Interviewer: The target is profilin from Sordariomycetes: MSWQAYVDDSLVKSGHIDKAAIISVAGDSVWATSAGFTIKPEEMKNIANIVTGAAGASDKALAEGVHVGGERYVVFKSEDRSLYGRQGRTGILAVKTTQAILVGHYGEGVQAGNAAQTVEALADYLIKVGY

The starting nanobody, numbered sequentially along its chain, is: QVQLVESGGGLVQAGGTLKLSCAASGSIDLIYSLAWYRQAPGKQRELVASILFNDLTNYADSVKGRFTISKDNAENTLYLRMNSLKPEDTAVYYCKAELPPGYGGGDYWGQGTQVTVSS

Computed backbone of the complex, before any changes:
Amino acid sequence: MSWQAYVDDSLVKSGHIDKAAIISVAGDSVWATSAGFTIKPEEMKNIANIVTGAAGASDKALAEGVHVGGERYVVFKSEDRSLYGRQGRTGILAVKTTQAILVGHYGEGVQAGNAAQTVEALADYLIKVGY
Amino acid sequence: QVQLVESGGGLVQAGGTLKLSCAASGSIDLIYSLAWYRQAPGKQRELVASILFNDLTNYADSVKGRFTISKDNAENTLYLRMNSLKPEDTAVYYCKAELPPGYGGGDYWGQGTQVTVSS
């Protein structure tokens, strides 16, 4: 089992996530990603600060949004391990596990709740198995 | 470690139905995916159907609409219900479990059960 298989099989093949990545919980390395889904180093670190609870990071994200792949998303949830952002009818989801952060993008025509559930279910599984 | 034991194979006429079972034991709460594979004489082992921890299923094109994969978490058993069987479905069917990296990683296989479909 490779990290890329989690991205491809349990996230993208669900039909609720069109692009995804798994990054280190420190926000400094990419373990797997969908083709063409490039999260910039500064974006990864910002996401990590938010989902790990760095002082003020969540409040700033709610006030200013977050950037992923150079695109700005308006944050509508930043709570505990989870960060949800929206850009029009598309969106981004970041969910922390013990050792990783799952980042998913959903496109138009997808219910944001289904996309969130897909990413959160994988996060729960990874935490259960020690990641 | 996971142990897998298949049952339910046998001889059946074309058009018939069989239900395969795979009993799982051991570290089963760590399983990422369960799957059925089959191997016909002289051919490579091929995926038939799989089911992930989140119940997402996948089927080979050759069995879509005829076969159904399911699991019973209370009995720790994986099933394959095979309808409208064809002679080309004749094979040894294997149960497979996939565990995450870092837990003795890789795949666990059963011993297989023979399915023979007569014309």

Designer: Every structure and every change in binding here is a prediction, not a measurement.

Interviewer: Can Y32V+L99A be regarded as beneficial for engaging the target?

Designer: No, it is predicted to be highly detrimental, so the starting design remains the parent. Binder Tyr32 in CDR1 lies against target Met1, Tyr6, Ser10 and Tyr125, while binder Leu99 in CDR3 only grazes Met1. The variant has no reliable placement. Valine may be too short to fill the ring's space, though the alanine could also matter.

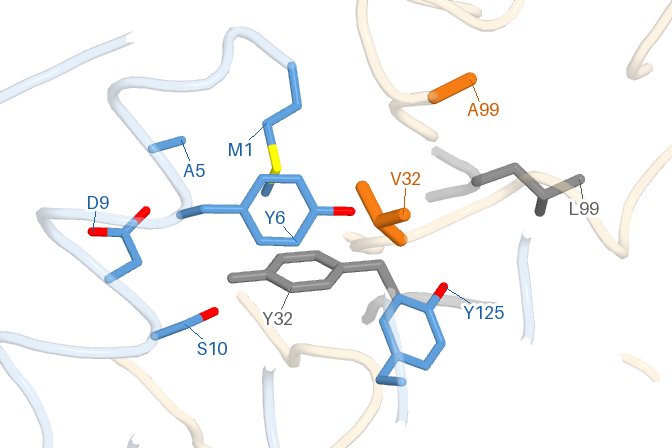
Y32V+L99A near target Met1, Tyr6, Ser10 and Tyr125, with old side chains gray, new ones orange and target residues blue. Here and below, any dashes link polar atoms that lie close in one sampled model; only those that persist from model to model count as bonds in the text.

Interviewer: How would you categorise I31F+Y32F: affinity-enhancing, reducing or neutral?

Designer: Affinity-enhancing in the prediction, and it becomes the parent. Binder residue 31 just brushes target Tyr125 either way. Binder Phe32 keeps target Tyr6, Ser10 and Tyr125, trades Met1 for Ala5, and adds a backbone hydrogen bond to Tyr125. Elsewhere, binder Leu30 gains contact with target Lys128, and binder Tyr103 loses its hydrogen bond to target Val129. Dropping the hydroxyl may seat the ring better, but neither mutation can be credited alone.

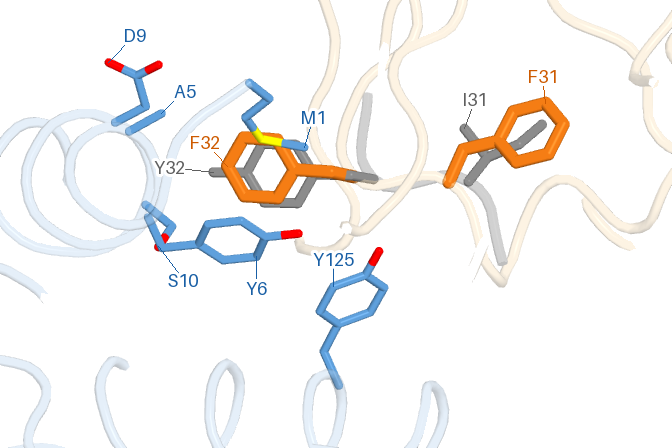
I31F+Y32F with target Ala5, Tyr6, Ser10 and Tyr125.

Interviewer: Does L52Y+P100K compromise recognition?

Designer: Yes, predicted recognition suffers badly. In the parent, CDR2 Leu52 rests on target Asp9 and Ser10, and CDR3 Pro100 on target Val129. No convincing complex emerges for the variant. Tyrosine might crowd its site, or flexible, charged lysine might unsettle a loop that proline stiffens.

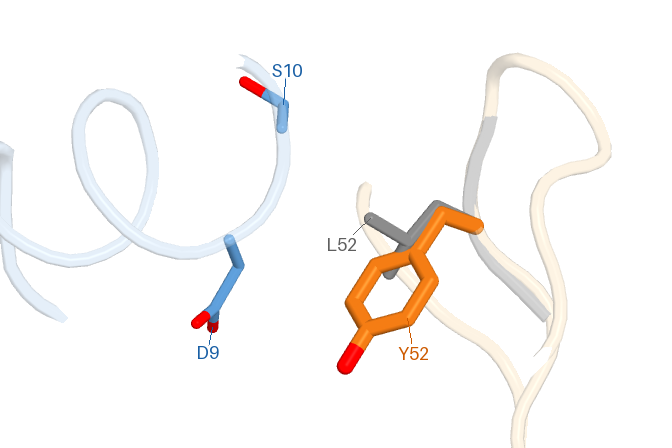
L52Y laid onto the parent's pose, beside target Asp9 and Ser10.

Interviewer: I'm curious whether F31Y+F53I holds the target more firmly than the parent does.

Designer: No, far less firmly, as modelled. Binder Phe31 is peripheral, but Phe53 in CDR2 meets target Ser10, Ala121, Leu122 and Tyr125. The variant's pose is uncertain, so I can only infer that isoleucine covers this largely hydrophobic helical patch less well than a flat ring.

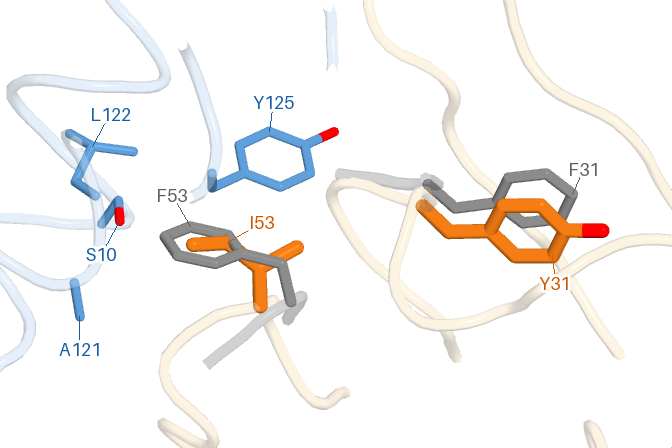
F31Y+F53I with target Ser10, Ala121, Leu122 and Tyr125.

Interviewer: Is the effect of F53V+L99I on affinity positive, negative or null?

Designer: Strongly negative by prediction, with no dependable pose. Binder Leu99 hardly reaches target Met1, whereas valine removes the binder's Phe53 ring from target Leu122 and Tyr125. That again suggests the ring matters, although Leu99 could help shape CDR3.

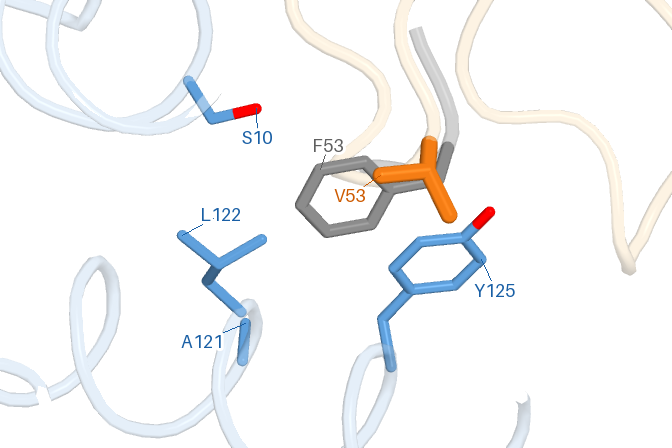
F53V with target Ser10, Ala121, Leu122 and Tyr125.

Interviewer: Is D29G+L56I beneficial for engagement?

Designer: No, it is expected to be very detrimental. Binder Asp29 in CDR1 makes a backbone hydrogen bond to target Lys128, and binder Leu56 in CDR2 leans on target Lys13 and Ser14. The variant cannot be placed with confidence. Glycine may loosen its loop, and isoleucine, branching nearer the backbone, may fit the target helix differently.

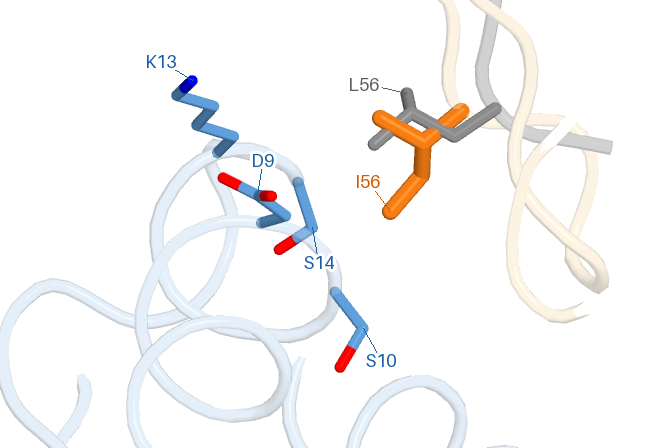
L56I with target Asp9, Ser10, Lys13 and Ser14.

Interviewer: Which affinity category does F32L+Y103W fall into?

Designer: Sharply affinity-reducing, as computed. Leucine keeps binder position 32 hydrophobic but removes the ring beside target Tyr6 and Tyr125. Tryptophan enlarges binder residue 103, in CDR3, next to target Val129. Without a trustworthy pose, either could be responsible.

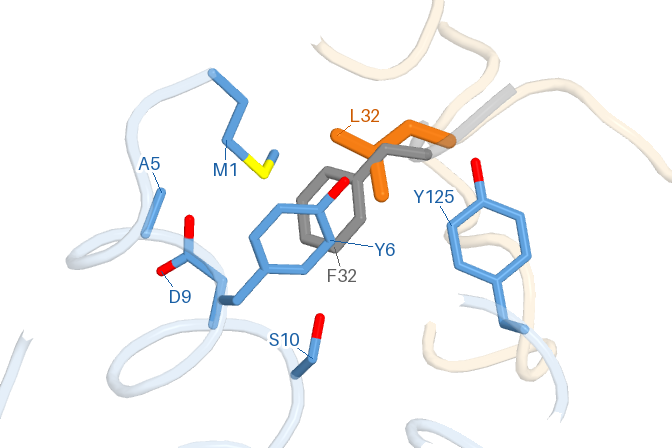
F32L with target Ala5, Tyr6, Ser10 and Tyr125.

Interviewer: Is recognition compromised by L30W+P100F?

Designer: Yes, severely, in the prediction. Binder Leu30 in CDR1 contacts target Lys128 and makes a backbone hydrogen bond to target Tyr125, while binder Pro100 sits on target Val129. The variant finds no clear binding position, perhaps because these sites cannot accommodate such bulky rings.

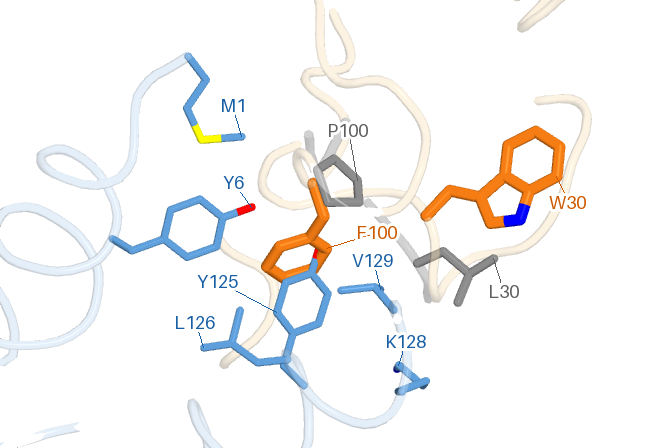
L30W+P100F laid onto the parent's pose, near target Tyr125, Lys128 and Val129.

Interviewer: Does F32Q+Y103D leave the target more firmly bound?

Designer: No, the predicted hold is much weaker, and the pose is unresolved. Binder Phe32, against the target's tyrosines, becomes a polar amide, and binder Tyr103, against target Val129, becomes a short acid. Both plausibly make poor partners for nonpolar surfaces.

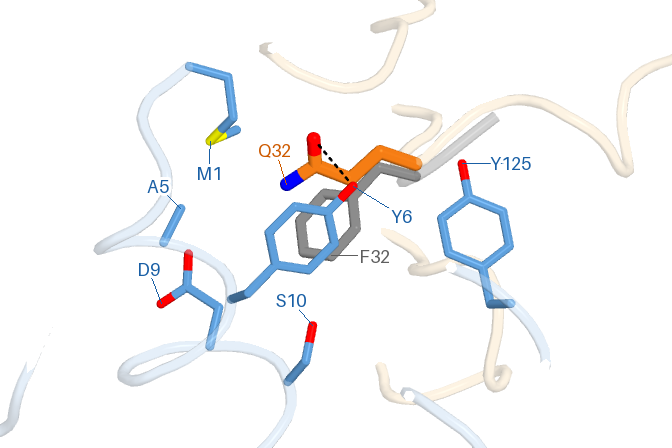
F32Q with target Ala5, Tyr6, Ser10 and Tyr125.

Interviewer: What is the effect of D29S+P101I: positive, negative or null?

Designer: Strongly positive for predicted affinity, and this is the new parent. Binder Ser29 keeps the backbone hydrogen bond to target Lys128. In CDR3, Pro101 contacts target Trp3 and Tyr6; Ile101 retains those, adds target Met1 and Ser2, and forms a backbone hydrogen bond to Tyr6. Binder Pro100 also reaches target Tyr125. Isoleucine offers more hydrophobic surface and the backbone NH that proline lacks, which may explain the gain, though serine may contribute.

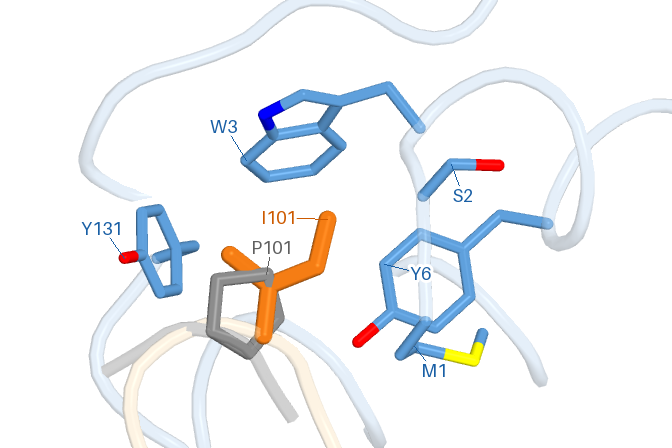
P101I with target Met1, Ser2, Trp3 and Tyr6.

Interviewer: Would you call L30I+L52H beneficial?

Designer: No, it is very detrimental to modelled binding. Binder Ile30 keeps the backbone bond to target Tyr125 but loses target Lys128. Binder residue 52 shifts from target Ser10 to Asp9, and binder Phe32 stops packing against target Asp9, Ser10 and Tyr125. The mutations seem to disturb how the unchanged ring sits.

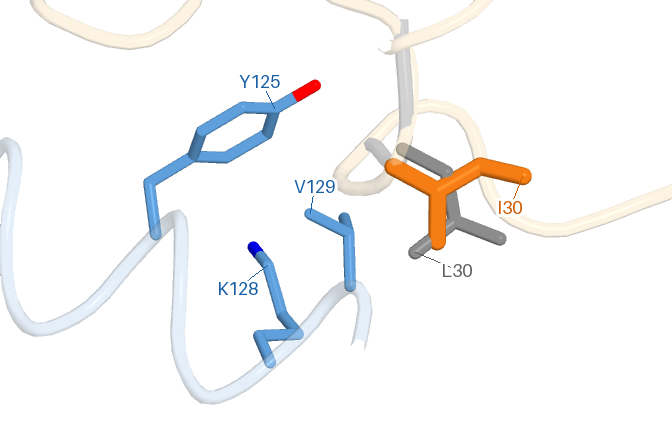
L30I with target Tyr125, Lys128 and Val129.

Interviewer: How would you classify D55G+E98R?

Designer: As affinity-enhancing, by prediction, and both mutations carry forward. Binder residue 55 in CDR2 has no consistent target contact before or after. In CDR3, Glu98 only skims target Met1, while Arg98 packs against it, possibly thanks to its longer reach. The contacts would not explain any contribution from glycine.

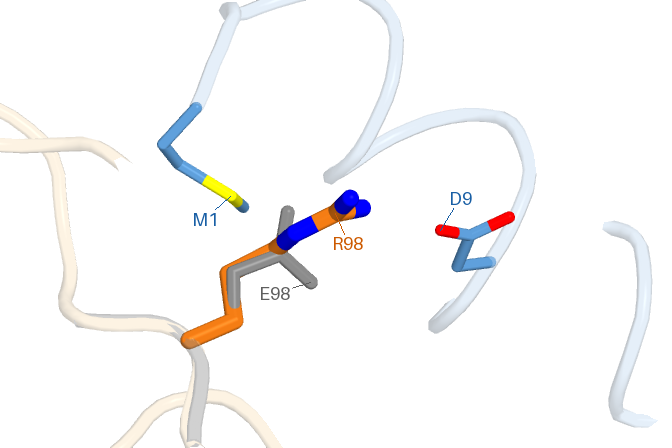
E98R with target Met1 and Asp9.

Interviewer: Does L30Y+I101Y impair recognition?

Designer: Yes, computed recognition falls steeply. Binder Tyr30 preserves leucine's contacts. The parent's Ile101 nestles among target Met1, Ser2, Trp3, Tyr6 and Tyr131, but Tyr101 merely grazes Met1 and Tyr131 and lacks the backbone bond to Tyr6. Binder Pro100 also loses target Tyr125. Tyrosine may be too large for position 101.

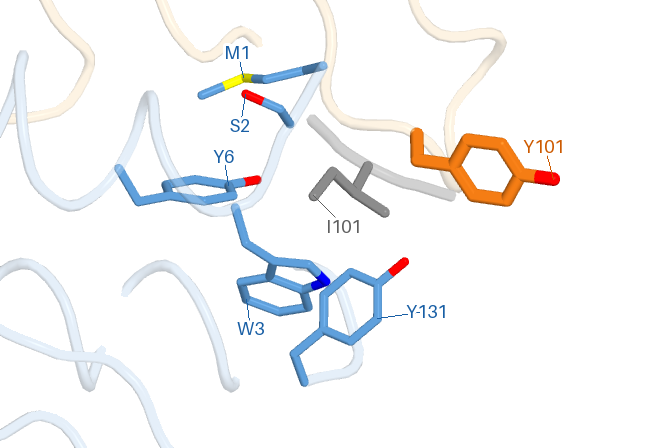
I101Y with target Met1, Trp3, Tyr6 and Tyr131.

Interviewer: Is the target held more firmly with F32R+L56T?

Designer: No, much less firmly, the prediction says, and no credible pose appears. Binder Phe32 now spans target Met1, Tyr6, Asp9, Ser10 and Tyr125. Arginine would probably bury a charge among rings, even with Asp9 nearby. Threonine also shortens binder residue 56, where leucine reaches target Ser14.

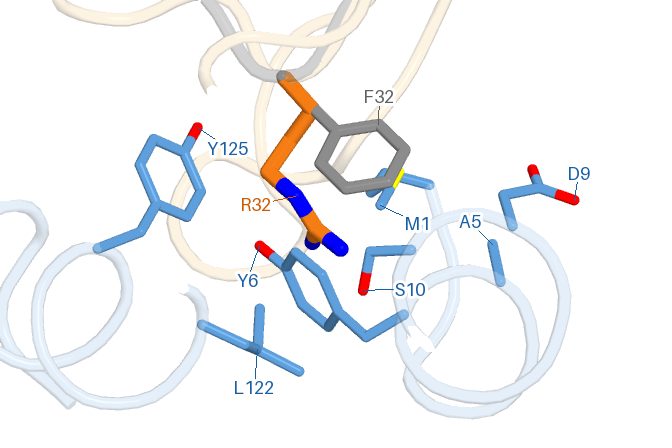
F32R laid onto the parent's pose, near target Tyr6, Asp9, Ser10 and Tyr125.

Interviewer: Is I101P+Y103R positive, negative or null for affinity?

Designer: Strongly negative, as modelled, so the parent stays. The binder's restored Pro101 only brushes target Met1, Tyr6 and Tyr131, without the backbone bond, and its Arg103 scarcely meets target Val129, where tyrosine packs. Binder Leu56 and Pro100 lose target Ser14 and Tyr125, respectively. This fits a preference for isoleucine at 101, though the step does not isolate it.

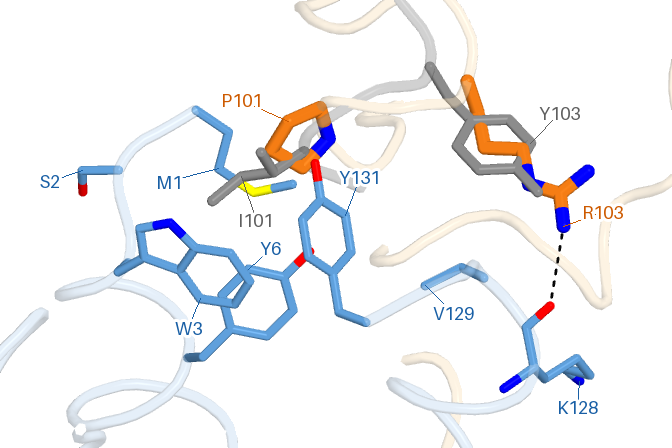
I101P+Y103R with target Met1, Tyr6, Val129 and Tyr131.

Interviewer: Which design is best overall?

Designer: The one carrying D29S+I31F+Y32F+D55G+E98R+P101I. It is predicted to bind far better than the start, with a confidently modelled interface: QVQLVESGGGLVQAGGTLKLSCAASGSISLFFSLAWYRQAPGKQRELVASILFNGLTNYADSVKGRFTISKDNAENTLYLRMNSLKPEDTAVYYCKARLPIGYGGGDYWGQGTQVTVSS

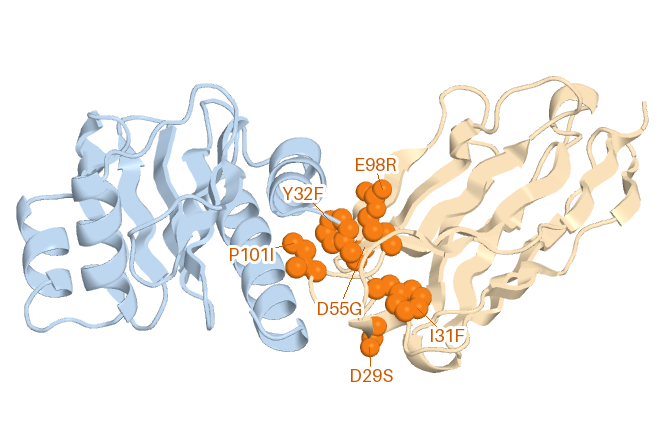
The final complex, with the target pale blue, the binder pale orange and side chains that differ from the start as orange spheres.

Interviewer: What does this target want from a binder?

Designer: The predictions favor hydrophobic packing across its terminal helices, secured by backbone hydrogen bonds to target Tyr6, Tyr125 and Lys128. On the binder, that means phenylalanine at 32 against target Tyr6 and Tyr125, phenylalanine at 53 against target Leu122 and Tyr125, and aliphatic isoleucine at 101 by target Trp3 and Tyr6. Binder leucines at 30, 52 and 56 support these, with Pro100 and Tyr103 covering target Val129 and the binder's long Arg98 reaching target Met1.

They disfavor losing the rings at 32 or 53, proline or tyrosine at 101, replacing those leucines, and extra bulk or charge at 100 or 103. Because the mutations all come in pairs, each single-position preference remains an inference.